Mutations in an antibody Fv designed against a carboxymuconolactone decarboxylase-like protein

The target was a bacterial carboxymuconolactone decarboxylase-like domain-containing protein.

Target sequence: MATQTPSAAQQLIGDVAPKLVQLTDDVLFGDVWERPGLSPRDRSLITVAALTALYRTSQLPYHLRLALANGVTADELVETITHLAFYAGWPNAMSAATALKEVLAEEQPAEEPTTAHAG

Starting Fv, numbered sequentially along each chain: VH: EVQLVQSGAEVKKPGESLKISCKGSGYKSDLNHIAWVRQMPGKGLEWMGMISLLNSETRYSPSFQGQVTISADKSITTAYLQWSSLKASDTAMYYCARINVLLLYAMQYWGQGTLVTVSS VL: DIVMTQTPLSSPVTLGQPASISCRSSQSLVNSSGNTYLSWLQQRPGQPPRLLIYKASNRFSGVPDRFSGSGAGTDFTLKISRVEAEDVGVYYCMQNLNMTGTFGGGTKVEIK

A model of the two together, with the target as the first chain:
Amino acid sequence: MATQTPSAAQQLIGDVAPKLVQLTDDVLFGDVWERPGLSPRDRSLITVAALTALYRTSQLPYHLRLALANGVTADELVETITHLAFYAGWPNAMSAATALKEVLAEEQPAEEPTTAHAG
Amino acid sequence: EVQLVQSGAEVKKPGESLKISCKGSGYKSDLNHIAWVRQMPGKGLEWMGMISLLNSETRYSPSFQGQVTISADKSITTAYLQWSSLKASDTAMYYCARINVLLLYAMQYWGQGTLVTVSS
Amino acid sequence: DIVMTQTPLSSPVTLGQPASISCRSSQSLVNSSGNTYLSWLQQRPGQPPRLLIYKASNRFSGVPDRFSGSGAGTDFTLKISRVEAEDVGVYYCMQNLNMTGTFGGGTKVEIK
């Protein structure tokens, strides 16, 4: 326990819904996401598409980050959202694009003073 | 100001276990990926594997799969490289590096290195 | 999996003259979106590596403009337009197309 980092679900709702956290961590991520039939990259694209279409804006930022971690590029996420505007609805796509913008801002290198890297 | 600080040099005997660390600071988000790179004396760089601090997923080079264990403690932004049984051929400099997903997984920042010496 | 081949192994150059380093991959480093998973690193004597170029041609922050990268597909080049004393070291190309990296063998640049 001392070396184990709490999951995102544990941090979010562990004090209220410990069983849901267990199912999220052990079954969803520990079993379904680990199945070899789809790559983690493909699972991330499918998940982002579903959350966009269902207007699940609270869960979308984590899954945009996970998609990036699983090898989906930022350009590919922009293409995905642009595509989904025509199938899932324009407001849904705009909300997903807004969430992506925030995620990318956290990941971009800050404007560094040139003296820090001029060596 | 991203910094990666590695644990100190190690002198070990064949058959002993070892766990070295790479502690990061200056990160803004949980999307940190840490890679481990070996450089044998007088040789080039070898990519060993990486770990995502977002979800602890690992990827290993085929040459290192099953030879080492990469792990992390997200709460202290630290990645680890671990051997269960060292060999003399494990003598090398070991670097950690931060992978930036927006730079197409380029190794953006590097630790200072940990020299591991395995001899009788 | 993906083999990266660098040439030359050693590049002695006269101070102020250009240097050119080649890197070839065993398969295309371009993904379906057109992005190229090729970077260049510099390792000065006794120092850890540092990033010079990412996406085949983009200079990393703080890298002097005398360094430039080019190429596409499987053939890539790092050029130093005017070699300075501080450019002595070993240069590596690296691919990370499927999140499993591979380095080239390195090219030593030295002043003759």
């Amino acid at each position: 326990m001392a070396t184990q980092t709490p999951s995102a679900a544990q941090q979010l709702i562990g004090d209220v819904a410990p069983k849901l956290v267990q199912l999220t961590d052990d079954v969803l991520f520990g079993d379904v996401w680990e199945r070899p039939g789809l790559s983690p990259r493909d699972r991330s694209l499918i998940t982002v598409a579903a959350l966009t279409a269902l207007y699940r804006t609270s869960q979308l930022p984590y899954h945009l980050r996970l998609a990036l971690a699983n090898g989906v590029t930022a350009d590919e996420l922009v293409e995905t959202i642009t595509h989904l505007a025509f199938y899932a609805g324009w407001p849904n796509a705009m909300s997903a694009a807004t969430a992506l913008k925030e995620v990318l801002a956290e990941e971009q290198p800050a404007e560094e003073p040139t003296t820090a890297h001029a060596g | 100001e991203v910094q990666l600080v590695q644990s100190g040099a190690e002198v070990k005997k064949p058959g002993e276990s070892l766990k070295i660390s790479c502690k990061g600071s200056g990160y803004k988000s949980d999307l940190n990926h840490i890679a481990w790179v070996r450089q044998m004396p007088g040789k080039g760089l070898e990519w060993m594997g990486m770990i995502s601090l977002l979800n602890s997923e690992t990827r290993y080079s085929p040459s290192f799969q099953g030879q080492v264990t990469i792990s992390a403690d997200k709460s202290i932004t630290t990645a680890y490289l671990q051997w269960s049984s060292l060999k003399a051929s494990d003598t090398a400099m070991y670097y950690c590096a931060r992978i930036n997903v927006l730079l197409l997984y380029a190794m953006q920042y590097w630790g200072q290195g940990t020299l591991v010496t395995v001899s009788s | 999996d993906i083999v990266m081949t660098q040439t030359p192994l050693s590049s002695p150059v006269t101070l102020g003259q250009p240097a050119s380093i080649s890197c070839r991959s065993s398969q295309s480093l371009v993904n379906s979106s057109g992005n190229t998973y090729l970077s260049w690193l510099q390792q000065r004597p006794g120092q850890p590596p540092r990033l010079l170029i990412y996406k085949a041609s983009n200079r990393f922050s703080g890298v002097p403009d005398r360094f430039s990268g080019s190429g596409a597909g499987t053939d890539f080049t790092l050029k130093i337009s005017r070699v300075e004393a501080e450019d002595v070291g070993v240069y590596y190309c690296m691919q990370n197309l499927n999140m499993t990296g591979t380095f080239g063998g390195g090219t030593k640049v030295e002043i003759k």

All structures and mutational effects described here came from computation, and none was measured experimentally.

Design 1 combined heavy-chain E57I and L104I with light-chain N35Y and was predicted to bind worse than the starting Fv, which remained the working design. Heavy-chain E57 had lain near the like-charged target E34, while heavy-chain L104 had grazed target T73 and light-chain N35 had grazed target T73 and D75. Removing the acid might have eased repulsion, but the mutant could not be placed reliably, leaving the loss unexplained.

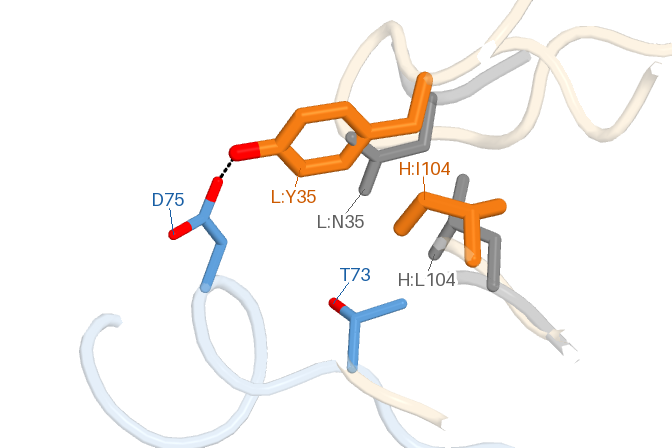
Light-chain N35Y and heavy-chain L104I are shown with target T73 and D75, with old side chains gray, new ones orange and target residues blue. Throughout, dashed lines are the polar contacts of just the one model drawn; some don't hold up in repeat predictions, and the text doesn't count them.

In design 2, heavy-chain R98E and Y109T with light-chain Y37L were expected to reduce affinity. Heavy-chain R98 had formed a salt bridge with target E107, whereas the two tyrosines had made little or no contact. No dependable binding mode emerged, plausibly because the charge reversal set one acid against another.

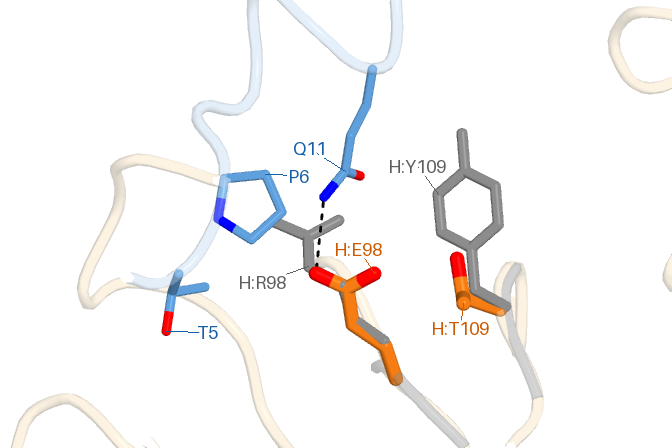
Heavy-chain R98E and Y109T are shown with target T5, P6 and Q11, with the old binder superimposed on the new pose.

Design 3 carried heavy-chain N55S and Y105R and light-chain S61T, and its predicted affinity was essentially unchanged. Heavy-chain Y105 had hydrogen-bonded to the backbone of target L68, A69 and G71, while the arginine only brushed G71. The other mutated positions made little or no contact. The Fv shifted, gaining a salt bridge from heavy-chain D30 to target R65 and a hydrogen bond from heavy-chain N100 to the target E107 backbone, which may have compensated. The mutations were not kept.

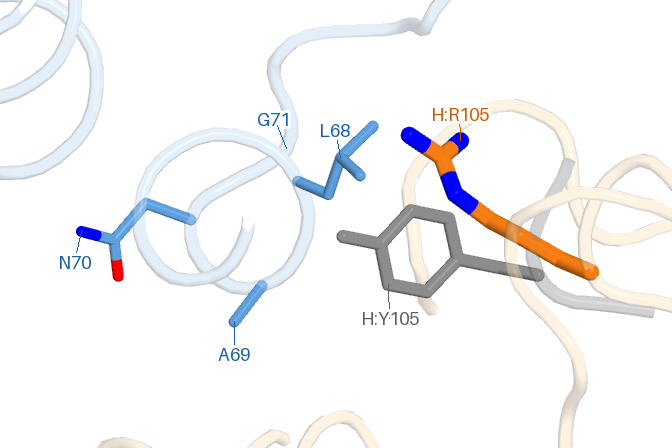
Heavy-chain Y105R is shown with target L68, A69, N70 and G71.

Design 4, with heavy-chain H33L, N100R and M107L, was predicted to bind far better and became the working design. Where heavy-chain N100 had scarcely reached target E107, the longer, positively charged arginine formed a salt bridge with its side chain and a hydrogen bond to its backbone. Heavy-chain L33 gave up the histidine's hydrogen bond but still packed against the small, nonpolar target A69, and heavy-chain L107 made no lasting contact. Nearby, heavy-chain L104 gained packing against target T73, and heavy-chain Y105 against target L68. The arginine offered the likeliest explanation, although it was not tested alone.

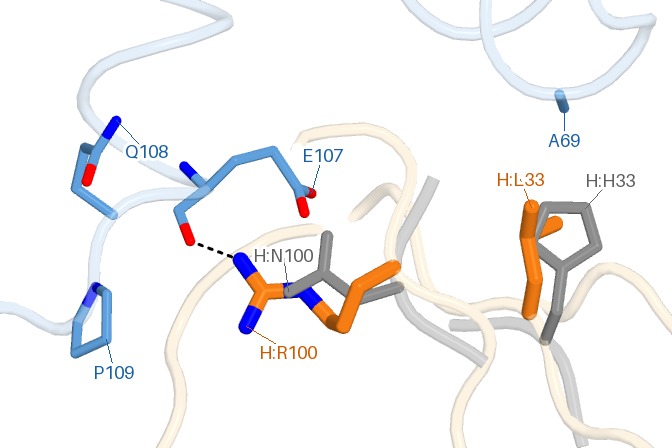
Heavy-chain N100R and H33L are shown with target A69, E107, Q108 and P109.

Heavy-chain N32Q and L54M with light-chain N31D, in design 5, were expected to leave affinity about the same and were set aside. Heavy-chain M54 covered target Y62, R65 and L66 as leucine had, and heavy-chain position 32 stayed out of contact. Light-chain D31 exchanged a hydrogen bond to target E76 for a close approach of like charges. New interactions, including a salt bridge between heavy-chain D30 and target R65, may have offset that cost.

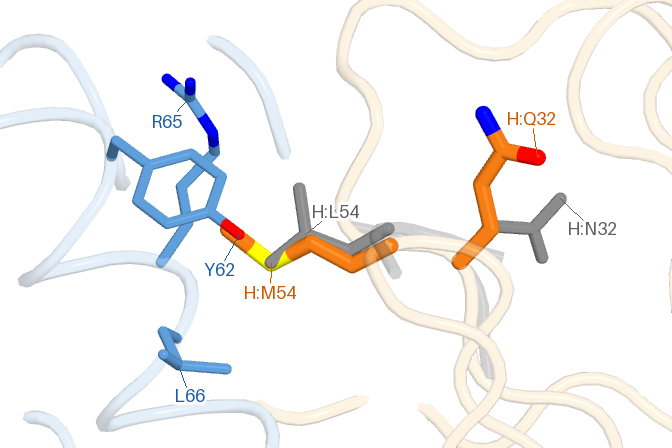
Heavy-chain L54M and N32Q are shown with target Y62, R65 and L66.

Design 6 paired heavy-chain L54M and E57N and was predicted to bind worse. The methionine kept the same partners, and the asparagine replaced an acid near target E34 with a glancing contact at target N70. However, the Fv moved, separating heavy-chain L104 from target T73 and heavy-chain Y105 from the target L68 side chain. New light-chain contacts with target T73, D75 and E76 apparently did not make up the difference.

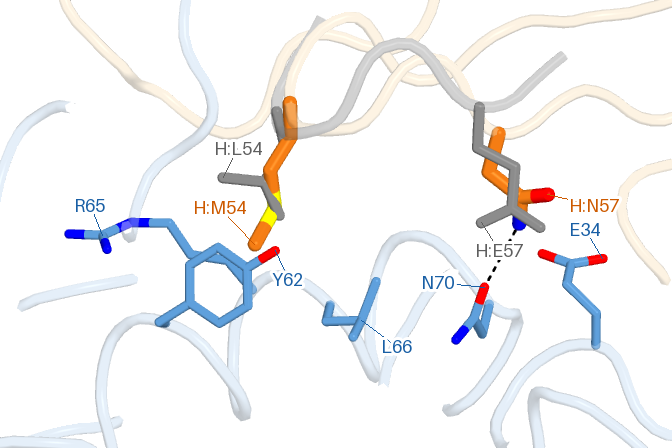
Heavy-chain L54M and E57N are shown with target E34, Y62, R65, L66 and N70.

For design 7, comprising heavy-chain S52L and A106S and light-chain Y37F, little change in affinity was predicted. Heavy-chain L52 and light-chain F37 turned marginal contacts into packing against target A69 and T73, respectively, while heavy-chain S106 stayed clear of the target. Losses elsewhere, including the contact of heavy-chain L54 with target L66 and the hydrogen bond from light-chain N31 to target E76, seemed to cancel these gains. The working design was unchanged.

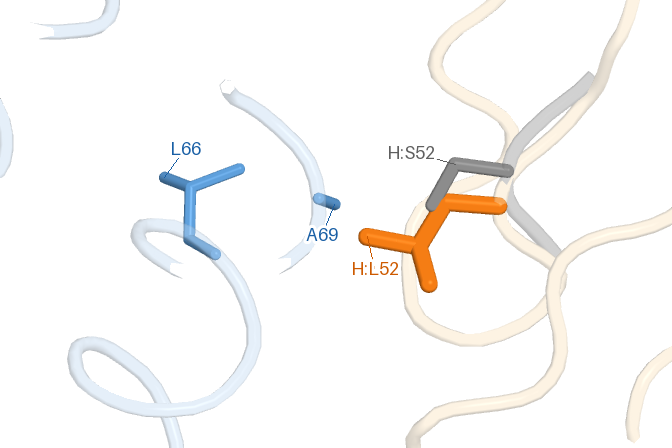
Heavy-chain S52L is shown with target L66 and A69.

Design 8 introduced heavy-chain L33F and R100N, which were expected to reduce affinity sharply. The reversion removed the arginine that had held target E107, and phenylalanine added bulk where leucine had fitted against target A69. Either could have contributed, and the complex was too uncertain to distinguish them.

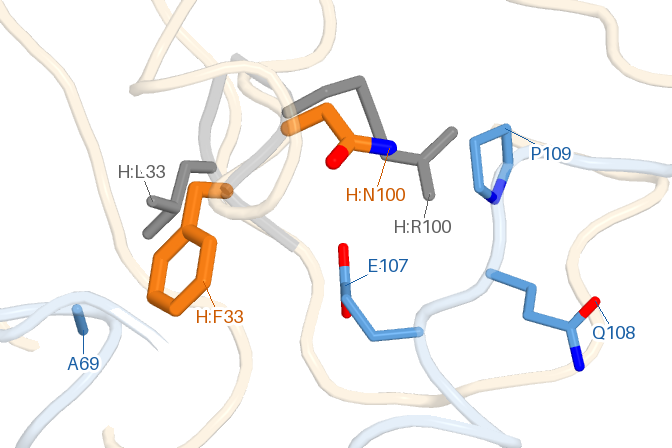
Heavy-chain R100N and L33F are shown with target A69, E107, Q108 and P109.

Design 9 brought together heavy-chain S52L and L54M and light-chain Y37F. It was predicted to bind better and became the working design. Heavy-chain L52 and light-chain F37 again packed against target A69 and T73, and heavy-chain M54 retained target Y62, R65 and L66, without the losses of design 7. The flexible methionine may have accommodated the neighbouring leucine, suggesting that the benefit depended on the combination.

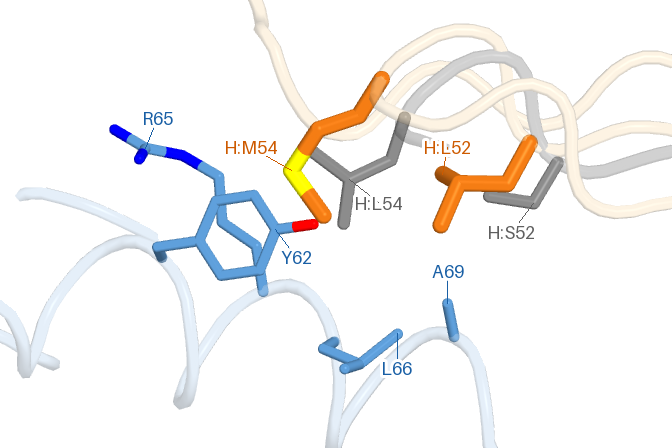
Heavy-chain L54M and S52L are shown with target Y62, R65, L66 and A69.

With heavy-chain L102H and light-chain S33D and S61H, design 10 was predicted to bind about as well as the working design and was not adopted. The heavy-chain histidine extended the leucine's packing from target E107 to target L104 and Q108 and added hydrogen bonds. Light-chain D33 bonded to target T73 instead of E76 but brought its negative charge close to target D75 and E76, possibly cancelling the gain. Light-chain H61 had no persistent partner.

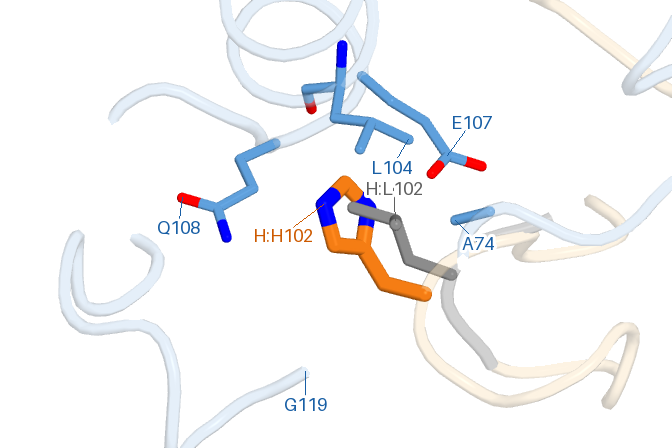
Heavy-chain L102H is shown with target L104, E107 and Q108.

In design 11, heavy-chain S29R and V101N with light-chain M99F were expected to reduce affinity greatly. Heavy-chain S29 had hydrogen-bonded to target E107, heavy-chain V101 had rested against target L68 and E107, and light-chain M99 had skimmed target A69. The mutant had no reliable placement, so crowding at the serine site and lost hydrophobic packing at the valine site remained conjectures.

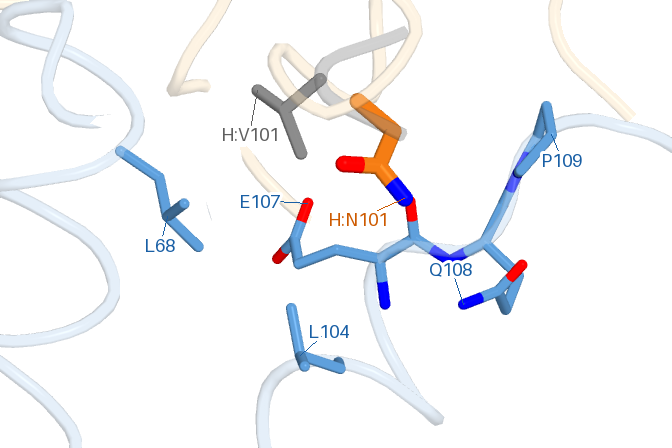
Heavy-chain V101N is shown with target L68, L104 and E107.

Design 12, carrying heavy-chain L52I and Y105F, was predicted to bind worse. The isoleucine still met target A69. The phenylalanine, lacking the tyrosine hydroxyl, kept contact with target G71 but lost the hydrogen bonds to the target L68 and V72 backbone. The Fv shifted, and light-chain F37 no longer packed against target T73. The missing bonds were a plausible cause, although design 3 had tolerated loss of this tyrosine when other contacts formed.

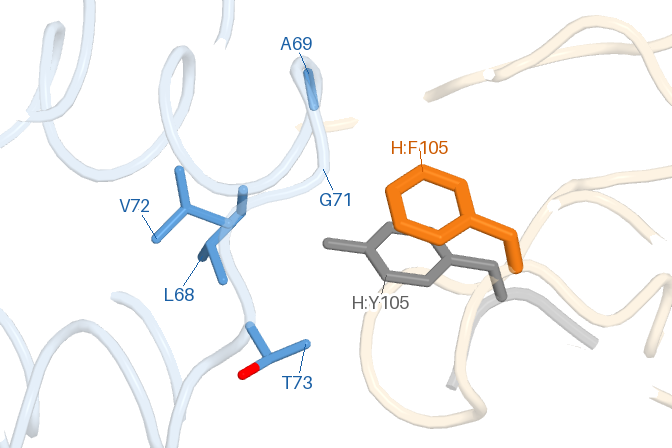
Heavy-chain Y105F is shown with target L68, G71, V72 and T73.

Heavy-chain D30W, V101Y and L102S made up design 13 and were expected to reduce affinity. The tyrosine reached target V103 and L104, and the serine hydrogen-bonded to target E107, but the tryptophan lost the aspartate's contact with target R65. In the altered pose, heavy-chain R98 lost its salt bridge and heavy-chain L31 its packing against target L68 and E107. The new contacts thus appeared to displace more useful ones.

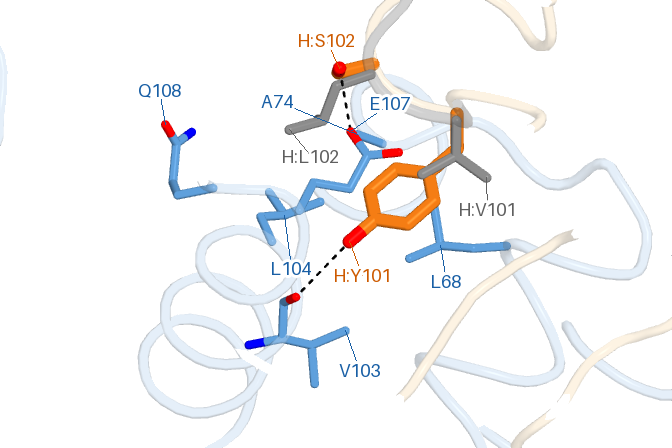
Heavy-chain V101Y and L102S are shown with target L68, V103, L104 and E107.

Design 14 combined heavy-chain E57N and A106S, which were expected to enhance affinity and were carried into the working design. Heavy-chain position 57 only grazed target L66 before and after, and heavy-chain position 106 remained out of contact. The Fv shifted and heavy-chain V101 lost its packing against target E107, so the contacts did not explain the improvement. Each mutation had appeared earlier, in other company, without a net gain.

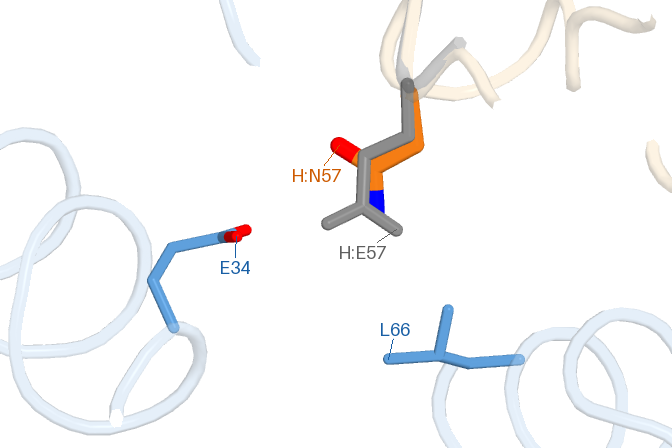
Heavy-chain E57N is shown with target E34 and L66.

Design 15, with light-chain F37Y, F60Y and M99Q, was predicted to bind worse. Both tyrosines lost packing that the phenylalanines had made, against target T73 and P113 respectively, suggesting that added hydroxyls suited these contacts poorly. The glutamine kept the methionine's contact with target G71 and hydrogen-bonded to the target A69 backbone in a shifted pose, but this was apparently insufficient.

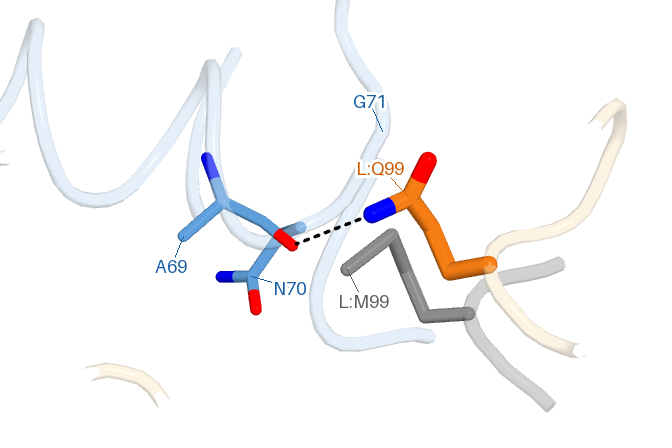
Light-chain M99Q is shown with target A69, N70 and G71.

In design 16, heavy-chain S29D and Y109A with light-chain M99Y were expected to reduce affinity. The aspartate lost the serine's hydrogen bond to target E107, and the repositioned Fv also lost the salt bridge from heavy-chain R98. An acid was probably ill suited beside target E106 and E107. Heavy-chain position 109 remained uninvolved, and gains that included packing of light-chain Y99 against target N70 did not compensate.

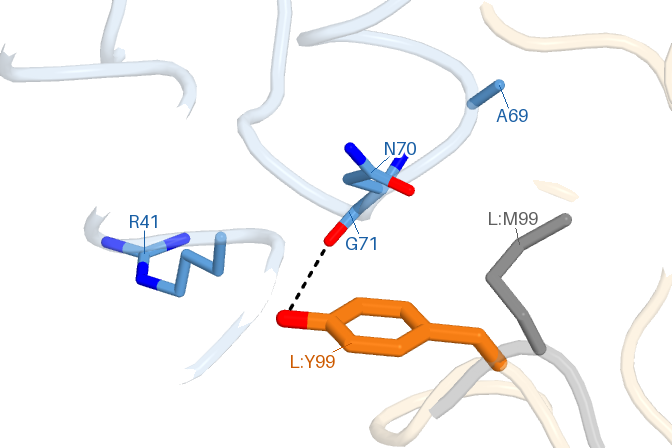
Light-chain M99Y is shown with target R41, A69, N70 and G71.

Design 17 contained heavy-chain L31Y and Q108L and was predicted to bind worse. The tyrosine retained target R65, L68 and E107 but not A69, and heavy-chain position 108 lost a faint contact with target E112. The larger ring may have driven the accompanying shift, in which heavy-chain R100 and V101 gained contacts with target E107 while heavy-chain S29 lost its hydrogen bond to it.

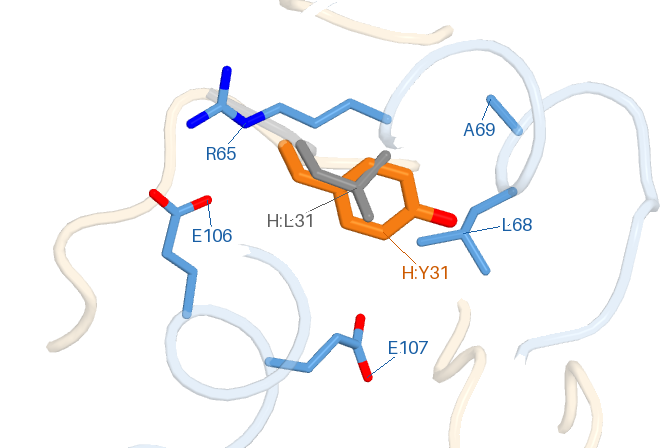
Heavy-chain L31Y is shown with target R65, L68, A69, E106 and E107.

Design 14 was the best overall, with a confidently modelled interface, and was predicted to bind far better than the starting Fv. It carried heavy-chain H33L, S52L, L54M, E57N, N100R, A106S and M107L and light-chain Y37F.

Final sequence: VH: EVQLVQSGAEVKKPGESLKISCKGSGYKSDLNLIAWVRQMPGKGLEWMGMILLMNSNTRYSPSFQGQVTISADKSITTAYLQWSSLKASDTAMYYCARIRVLLLYSLQYWGQGTLVTVSS VL: DIVMTQTPLSSPVTLGQPASISCRSSQSLVNSSGNTFLSWLQQRPGQPPRLLIYKASNRFSGVPDRFSGSGAGTDFTLKISRVEAEDVGVYYCMQNLNMTGTFGGGTKVEIK

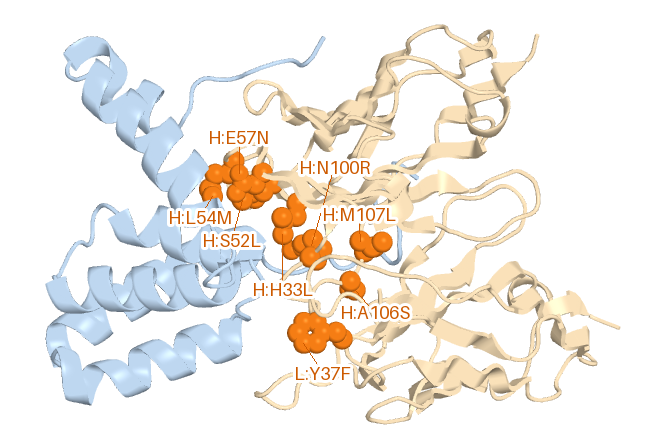
The final complex is shown with the target pale blue, the Fv pale orange and side chains that differ from the start as orange spheres.

Taken together, the predictions favored surrounding target E107 with positive charges at heavy-chain R98 and R100 and a small hydrogen-bond donor at heavy-chain S29. Along the target helix from Y62 to A69, they favored medium-sized nonpolar side chains at heavy-chain L31, L33, L52, M54 and V101. Heavy-chain Y105 supplied hydrogen bonds to the target L68 and V72 backbone, light-chain F37 and F60 offered nonpolar rings to target T73 and P113, and light-chain N31 and S33 gave target E76 neutral donors. Although mutations were only assessed in groups, the predictions argued against acids facing target E106 and E107, large aromatics at heavy-chain positions 30, 31, 33 and 101, and new contacts gained at the expense of the salt bridges to target E107.